# Designing a minibinder against a sigma factor region 4 protein

The target was the RNA polymerase sigma factor 70 region 4 type 2 domain-containing protein from Amycolatopsis antarctica.

Target sequence: MDSVIHRIAREAGLSRARSGRLRRRLAESPRWQALIAPARTDHGARRVRARVIAEVRAELAPRTDTSTLQRAVHTAVLLDEVSLLPPRQRYALWSAAIEGRPAADIARRTGWTASQVHRLLGSALTTVTVRAQRW

Starting minibinder: MSRHEEVLAELKRRVDAQDFLEPQHKANIKRLLEEQAEELERRGESAENLFYVYNFLIRLARRAKQ

The structures and outcomes described here were computed with a structural model and remain untested predictions.

## Trial 1: Glu35Leu

Glu35Leu, in the binder's second helix, scored about level with the starting design, which remained the running best. The substitution traded a negative charge for a hydrophobic side chain, but the model could not place either binder reliably on the target, so there were no contacts to compare.

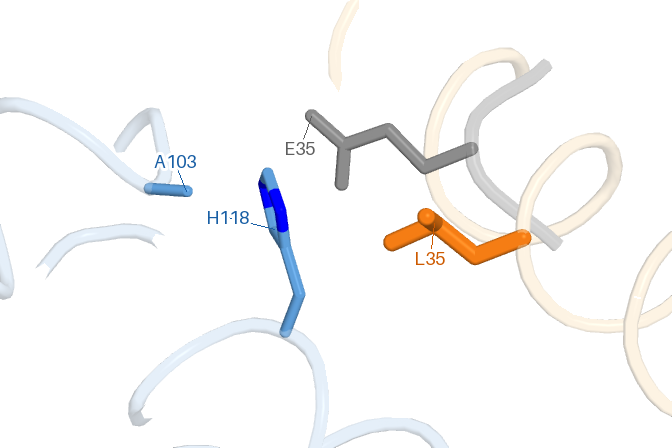
Binder substitution Glu35Leu near target Ala103 and His118, with the old side chain gray, the new one orange and target residues blue. These views use one predicted model apiece and draw its polar contacts as dashes; only those that persist from model to model count as bonds in the text.

## Trial 2: Asn28Tyr + Phe56Leu

Asn28Tyr + Phe56Leu underperformed the starting design in silico and was dropped. The pair added an aromatic ring to the binder's second helix and removed one from the third. The binding mode was still uncertain, leaving no structural explanation for the decline.

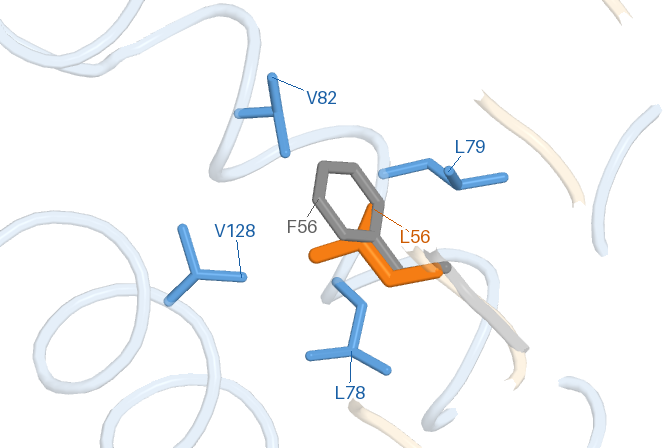
Phe56Leu near target Leu78, Leu79, Val82 and Val128, with the old binder laid onto the new pose.

## Trial 3: Arg59Glu + Ala61Val

Arg59Glu + Ala61Val was predicted to improve binding greatly and became the running best. The binder now settled into a defined position, its third helix bringing Glu59 against target Leu78 and Val61 against target Ile98. Valine offers more hydrophobic surface than alanine, and the charge reversal may have suited an arginine-rich target. Since both arrived together, neither could be credited alone.

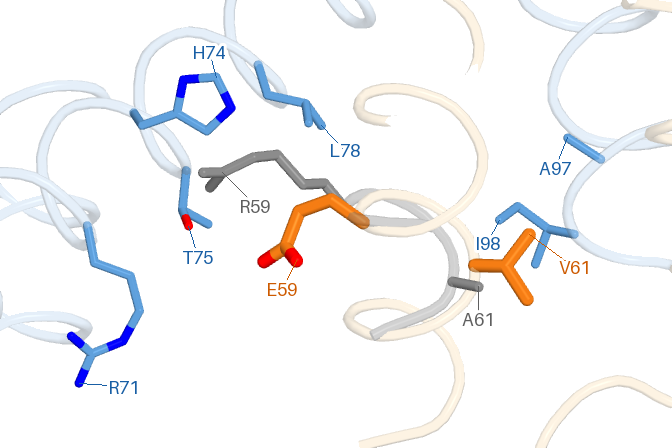
Arg59Glu + Ala61Val with target Arg71, His74, Thr75, Leu78, Ala97 and Ile98.

## Trial 4: Glu35Phe

With Glu35Phe the modelled interaction got stronger, and the substitution was carried forward. In the newly defined complex, binder Glu35 had hydrogen-bonded to target His118. Phenylalanine gave up that bond but lay across His118, Leu121 and Gly122. A glycine leaves room on a helix surface, and covering this spot with a ring was probably worth more than the polar contact. Nearby, binder Asn28 moved its hydrogen bond from the backbone of target Ala96 to that of Ala97.

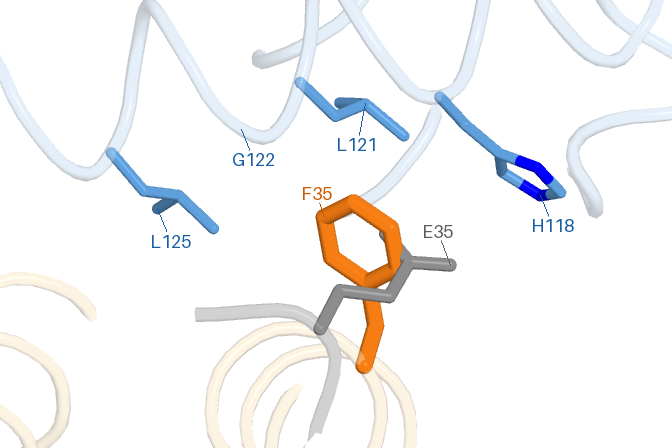
Glu35Phe with target His118, Leu121, Gly122 and Leu125.

## Trial 5: Gln24Arg + Arg31Glu + Arg63Glu

Gln24Arg + Arg31Glu + Arg63Glu scored far below the running best and was discarded. Binder Gln24 and Arg31 had both grazed the target's Gly100 loop. Arg24 rested more fully against Gly100, whereas Glu31 only brushed target Pro102, Ala103 and His118. On the third helix, Arg63 had formed a salt bridge with target Glu11; Glu63 paired with Arg7 and Arg10 instead, but sat close to the like charge of Glu11. These mixed changes did not single out a cause.

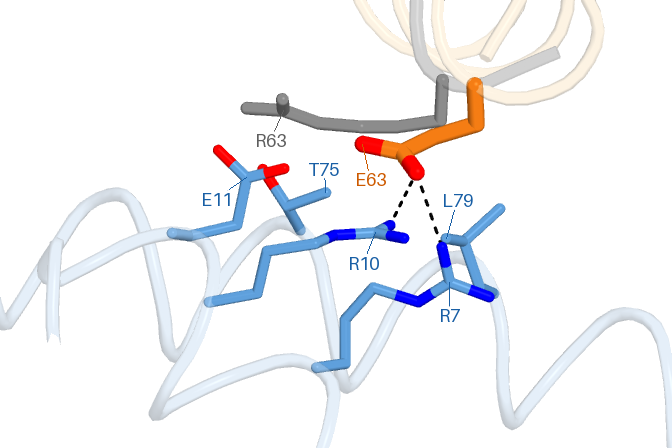
Arg63Glu with target Arg7, Arg10, Glu11, Thr75 and Leu79.

## Trial 6: Leu32Asp

Leu32Asp made the design much less likely to bind, by the model, and was not kept. Binder Leu32 had sat against target Ala96 and Ala97, and with aspartate there the complex lost its defined arrangement. Alanine methyl groups cannot compensate a carboxylate for the water it sheds, so the likely problem was a charge on a nonpolar patch.

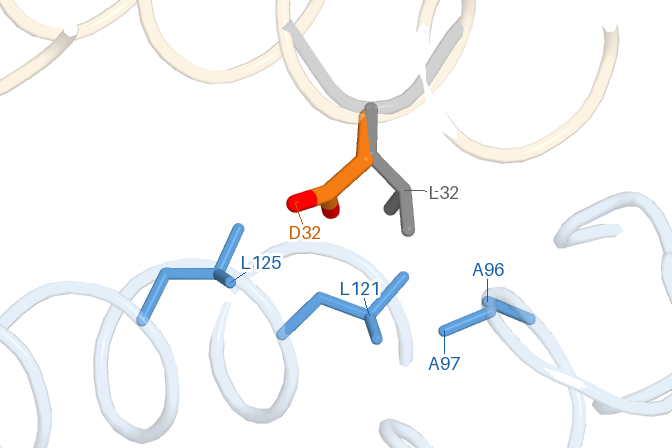
Leu32Asp near target Ala96, Ala97, Leu121 and Leu125, with the variant laid onto the earlier design's pose.

## Trial 7: Asn28Leu + Tyr52Ser

Asn28Leu + Tyr52Ser was predicted to impair binding severely, so the running best stood. Binder Asn28 had hydrogen-bonded to the backbone of target Ala97, which a leucine side chain cannot do. Binder Tyr52 had covered target Thr129 and Gln133, a surface serine is too small to span. The variant could not be docked with confidence, and either loss might have been responsible.

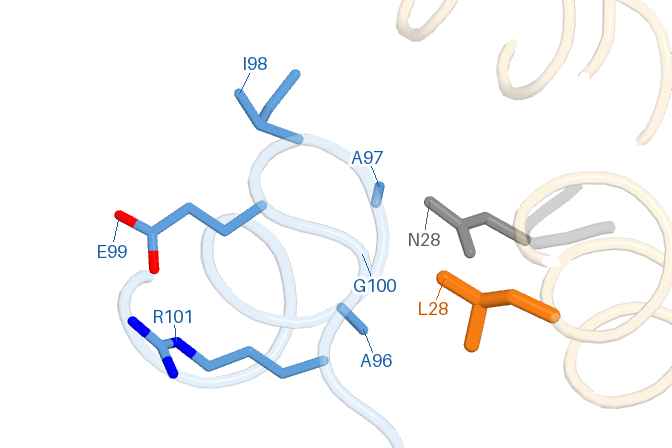
Asn28Leu with the target stretch from Ala96 to Arg101.

## Trial 8: Arg31Leu + Phe35Thr + Gln36Asn

The modelled interaction became much weaker with Arg31Leu + Phe35Thr + Gln36Asn, and the set was dropped. All three shortened side chains on the binder's second helix. Leu31 made no consistent contact, and Thr35 only skimmed target His118 and Gly122, leaving Leu121 altogether. Asn36 still met target Leu125 but lacked the hydrogen bond Gln36 had made to Thr126, and binder Arg43 lost its bond to Thr126 too. The helix seemed to have loosened along its length, though the blame could not be apportioned.

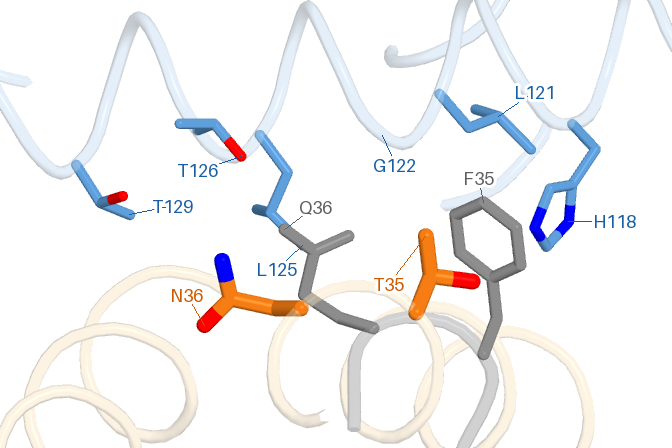
Phe35Thr + Gln36Asn with target His118, Leu121, Gly122, Leu125, Thr126 and Thr129.

## Trial 9: Asn49Met

Asn49Met left predicted binding essentially unchanged and was not adopted. Binder Asn49, early in the third helix, had hydrogen-bonded to target Gln133, while methionine lay against Thr129 and Gln133, apparently an even exchange. Binder Asn28 also lost its bond to the target's Ala97 backbone, which suggested that this bond was not essential.

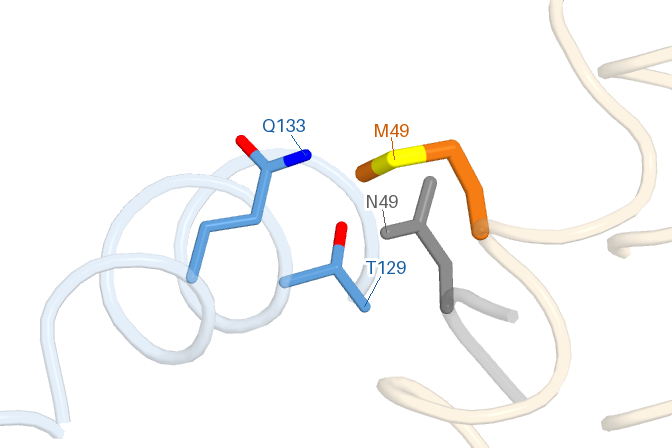
Asn49Met with target Thr129 and Gln133.

## Trial 10: Gln36Tyr + Val53Asp + Phe56Lys

Gln36Tyr + Val53Asp + Phe56Lys underperformed badly in silico and was set aside. Binder Phe56 had occupied a hydrophobic site formed by target Leu78, Val82, Leu93, Leu125 and Val128, with Val53 alongside on target Thr129. Charges at both positions plausibly explained why the model no longer found a dependable complex. The bulky tyrosine, replacing a glutamine bonded to target Thr126, may also have contributed.

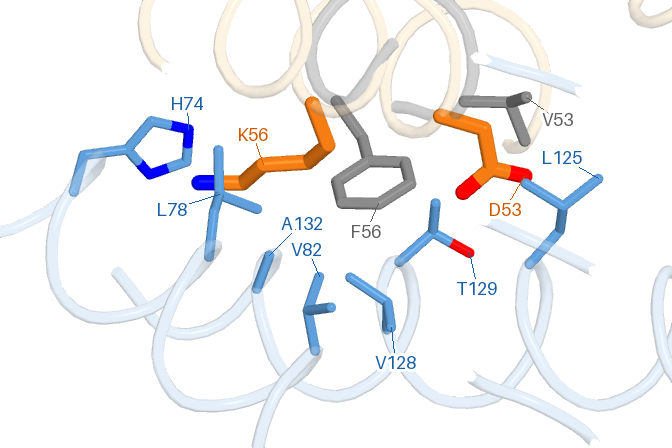
Phe56Lys + Val53Asp near target Leu78, Val82, Leu125, Val128 and Thr129, with the variant laid onto the earlier design's pose.

## Trial 11: Arg31Ser

Arg31Ser on its own scored far below the running best and was rejected. Binder Arg31 had only a glancing contact with target Gly100, and serine had no persistent one. Binder Phe35 slipped off target Leu121 and Asn28 shifted toward Gly100, but the contacts did not account for so large a drop. Arginine may have helped seat the second helix; the poorly scoring variants in trials 5 and 8 had also lacked it.

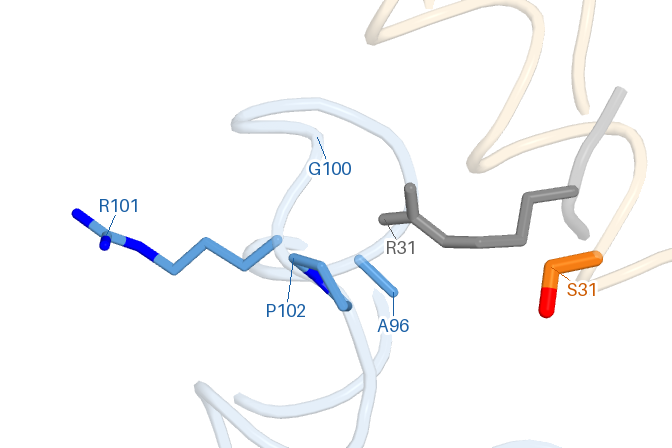
Arg31Ser with target Ala96, Gly100, Arg101 and Pro102.

## Trial 12: Val61Met

Val61Met sharply weakened the modelled interaction, and valine stayed. In the running best, binder Val61 lightly touched target Ala97 and Ile98. Methionine pressed more fully on Ile98, but binder Ala64 lost contact with target Trp94, and Asn28 left Ala97. The longer side chain may have propped the end of the third helix away from the target, gaining a local contact at the expense of the overall fit.

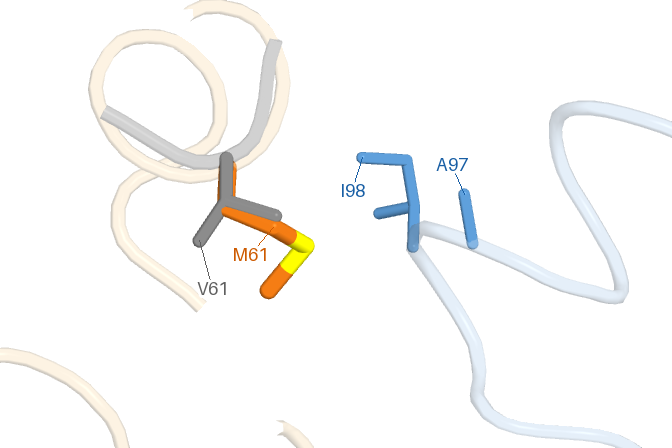
Val61Met with target Ala97 and Ile98.

## Trial 13: Arg63Glu

By the model, Arg63Glu alone made the design more likely to bind, and it entered the running best. Binder residue 63 stayed against target Leu79 while exchanging its salt bridge with Glu11 for bridges with Arg7 and Arg10. An acid evidently suited this mostly positive patch better than a base. The result also suggested that the decline in trial 5 came from Gln24Arg, Arg31Glu or both, masking a useful substitution.

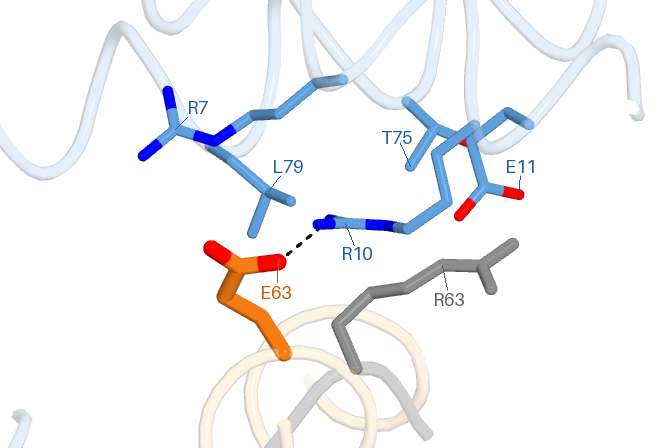
Arg63Glu with target Arg7, Arg10, Glu11, Thr75 and Leu79.

## Trial 14: Leu32Phe + Glu59Lys + Glu63Ala

Leu32Phe + Glu59Lys + Glu63Ala was predicted to impair binding heavily and went no further. No reliable placement of the binder survived. Leu32 had fitted against target Ala96, Ala97 and Leu121, where a ring might have been too bulky, and alanine could not replace the salt bridges of Glu63. Lys59 might have relieved the repulsion between binder Glu59 and target Glu11, but any such benefit was hidden within the combined loss.

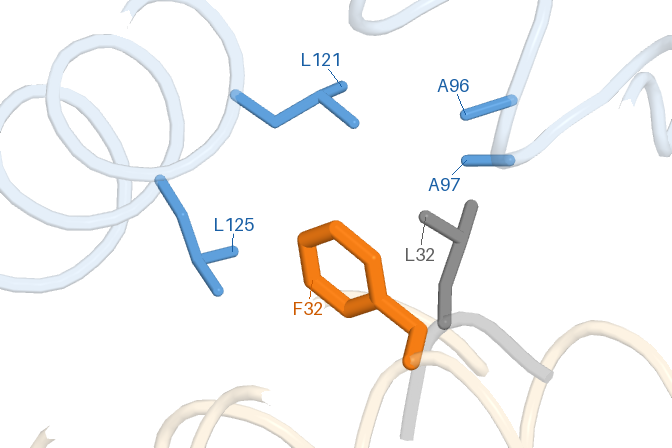
Leu32Phe with target Ala96, Ala97, Leu121 and Leu125.

## Trial 15: Asn49Met

Asn49Met, now in the design carrying Glu63, again scored on a par with the running best and was left out. Methionine gave up the hydrogen bond to target Gln133 and merely brushed Thr129, Val130 and Gln133. Binder Arg31 also lost a hydrogen bond that it made to the target's Gly100 backbone in the running best. Neither bond appeared decisive.

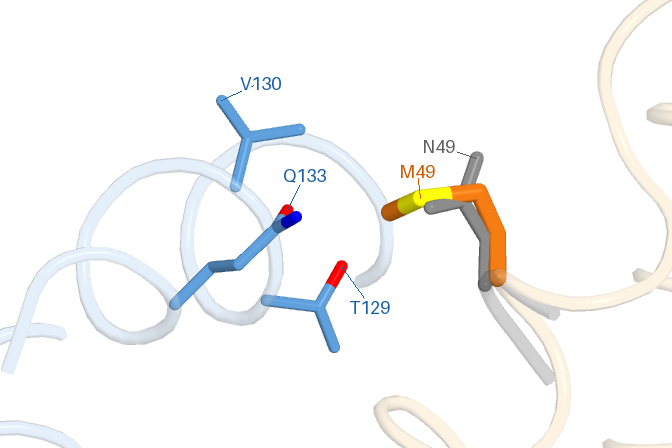
Asn49Met with target Thr129, Val130 and Gln133.

## Trial 16: Gln36Met

Gln36Met made no appreciable difference in silico, so glutamine was retained. Methionine preserved the binder's contact with target Leu125 but lost the hydrogen bond to Thr126, while binder Leu57 gained contact with Leu125. Either the bond was worth little or the added hydrophobic contact offset it.

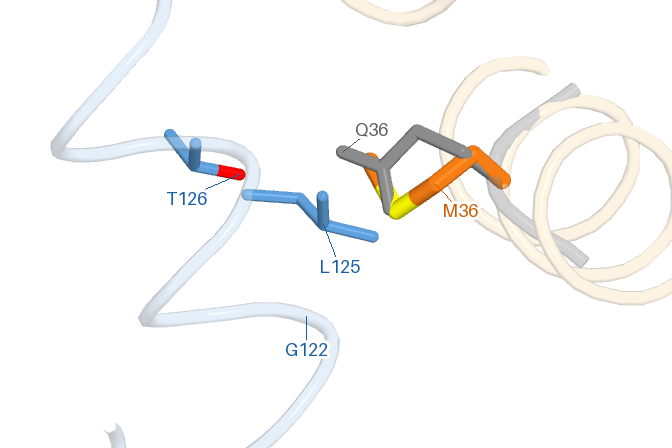
Gln36Met with target Gly122, Leu125 and Thr126.

## Trial 17: Ala9Glu + Leu40Ile + Phe56Val

Ala9Glu + Leu40Ile + Phe56Val outperformed the running best in silico and replaced it. Binder positions 9 and 40, in the first and second helices, had no lasting target contact before or after. Val56 kept target Leu78 and Val128 and added Thr129, but gave up Val82, Leu93 and Leu125. Meanwhile, binder Val53 and Leu57 closed onto Leu125, and binder His25 met target Ile98.

The smaller side chain may have let the third helix settle more snugly. That remains an inference: the other substitutions could have acted through the binder's fold, and Phe56Leu had been part of a lower-scoring pair in trial 2, albeit in a design with no settled binding mode.

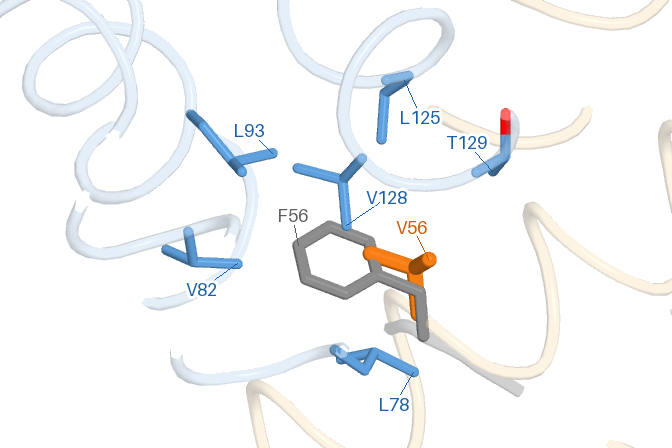
Phe56Val with target Leu78, Val82, Leu93, Leu125, Val128 and Thr129.

## The final design

The design from trial 17 was the best overall, scoring far above the start with a confidently modelled interface. It carried Ala9Glu + Glu35Phe + Leu40Ile + Phe56Val + Arg59Glu + Ala61Val + Arg63Glu.

Final sequence: MSRHEEVLEELKRRVDAQDFLEPQHKANIKRLLEFQAEEIERRGESAENLFYVYNVLIELVREAKQ

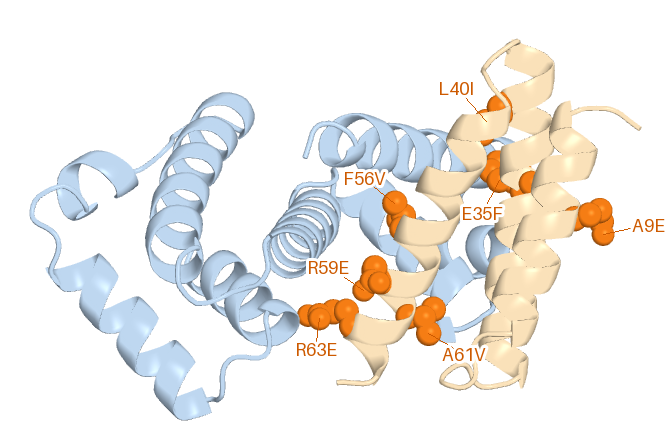
The whole final complex, with the target pale blue, the binder pale orange and side chains that differ from the start as orange spheres.

## What this target wants from a binder

The predictions favored a binder that laid its second and third helices over a largely hydrophobic surface. On the second helix, that meant leucine at 32 against target Ala96, Ala97 and Leu121, and phenylalanine at 35 over His118, Leu121 and Gly122. Arginine at 31, beside the target's Gly100 loop, mattered more than its contacts suggested. Glutamine and methionine served equally at 36, against target Leu125.

On the third helix, the favored design had nonpolar residues at 53, 56, 57 and 60, facing target Leu78, Leu93, Trp94, Leu125, Val128 and Thr129, with compact valines at 56 and, against Ile98, at 61. Glutamate was preferred at 63 for target Arg7 and Arg10. Glu59, Asn28 and Tyr52 belonged to the best design but were never tested singly, while position 49 accepted asparagine or methionine.

The predictions argued against aspartate at 32, serine at 31 and the longer methionine at 61, and, on the evidence of a combined trial, against charges at 53 and 56. Overall, they favored well-fitted hydrophobic side chains and an acid facing the target's arginines over extra bulk or any one hydrogen bond.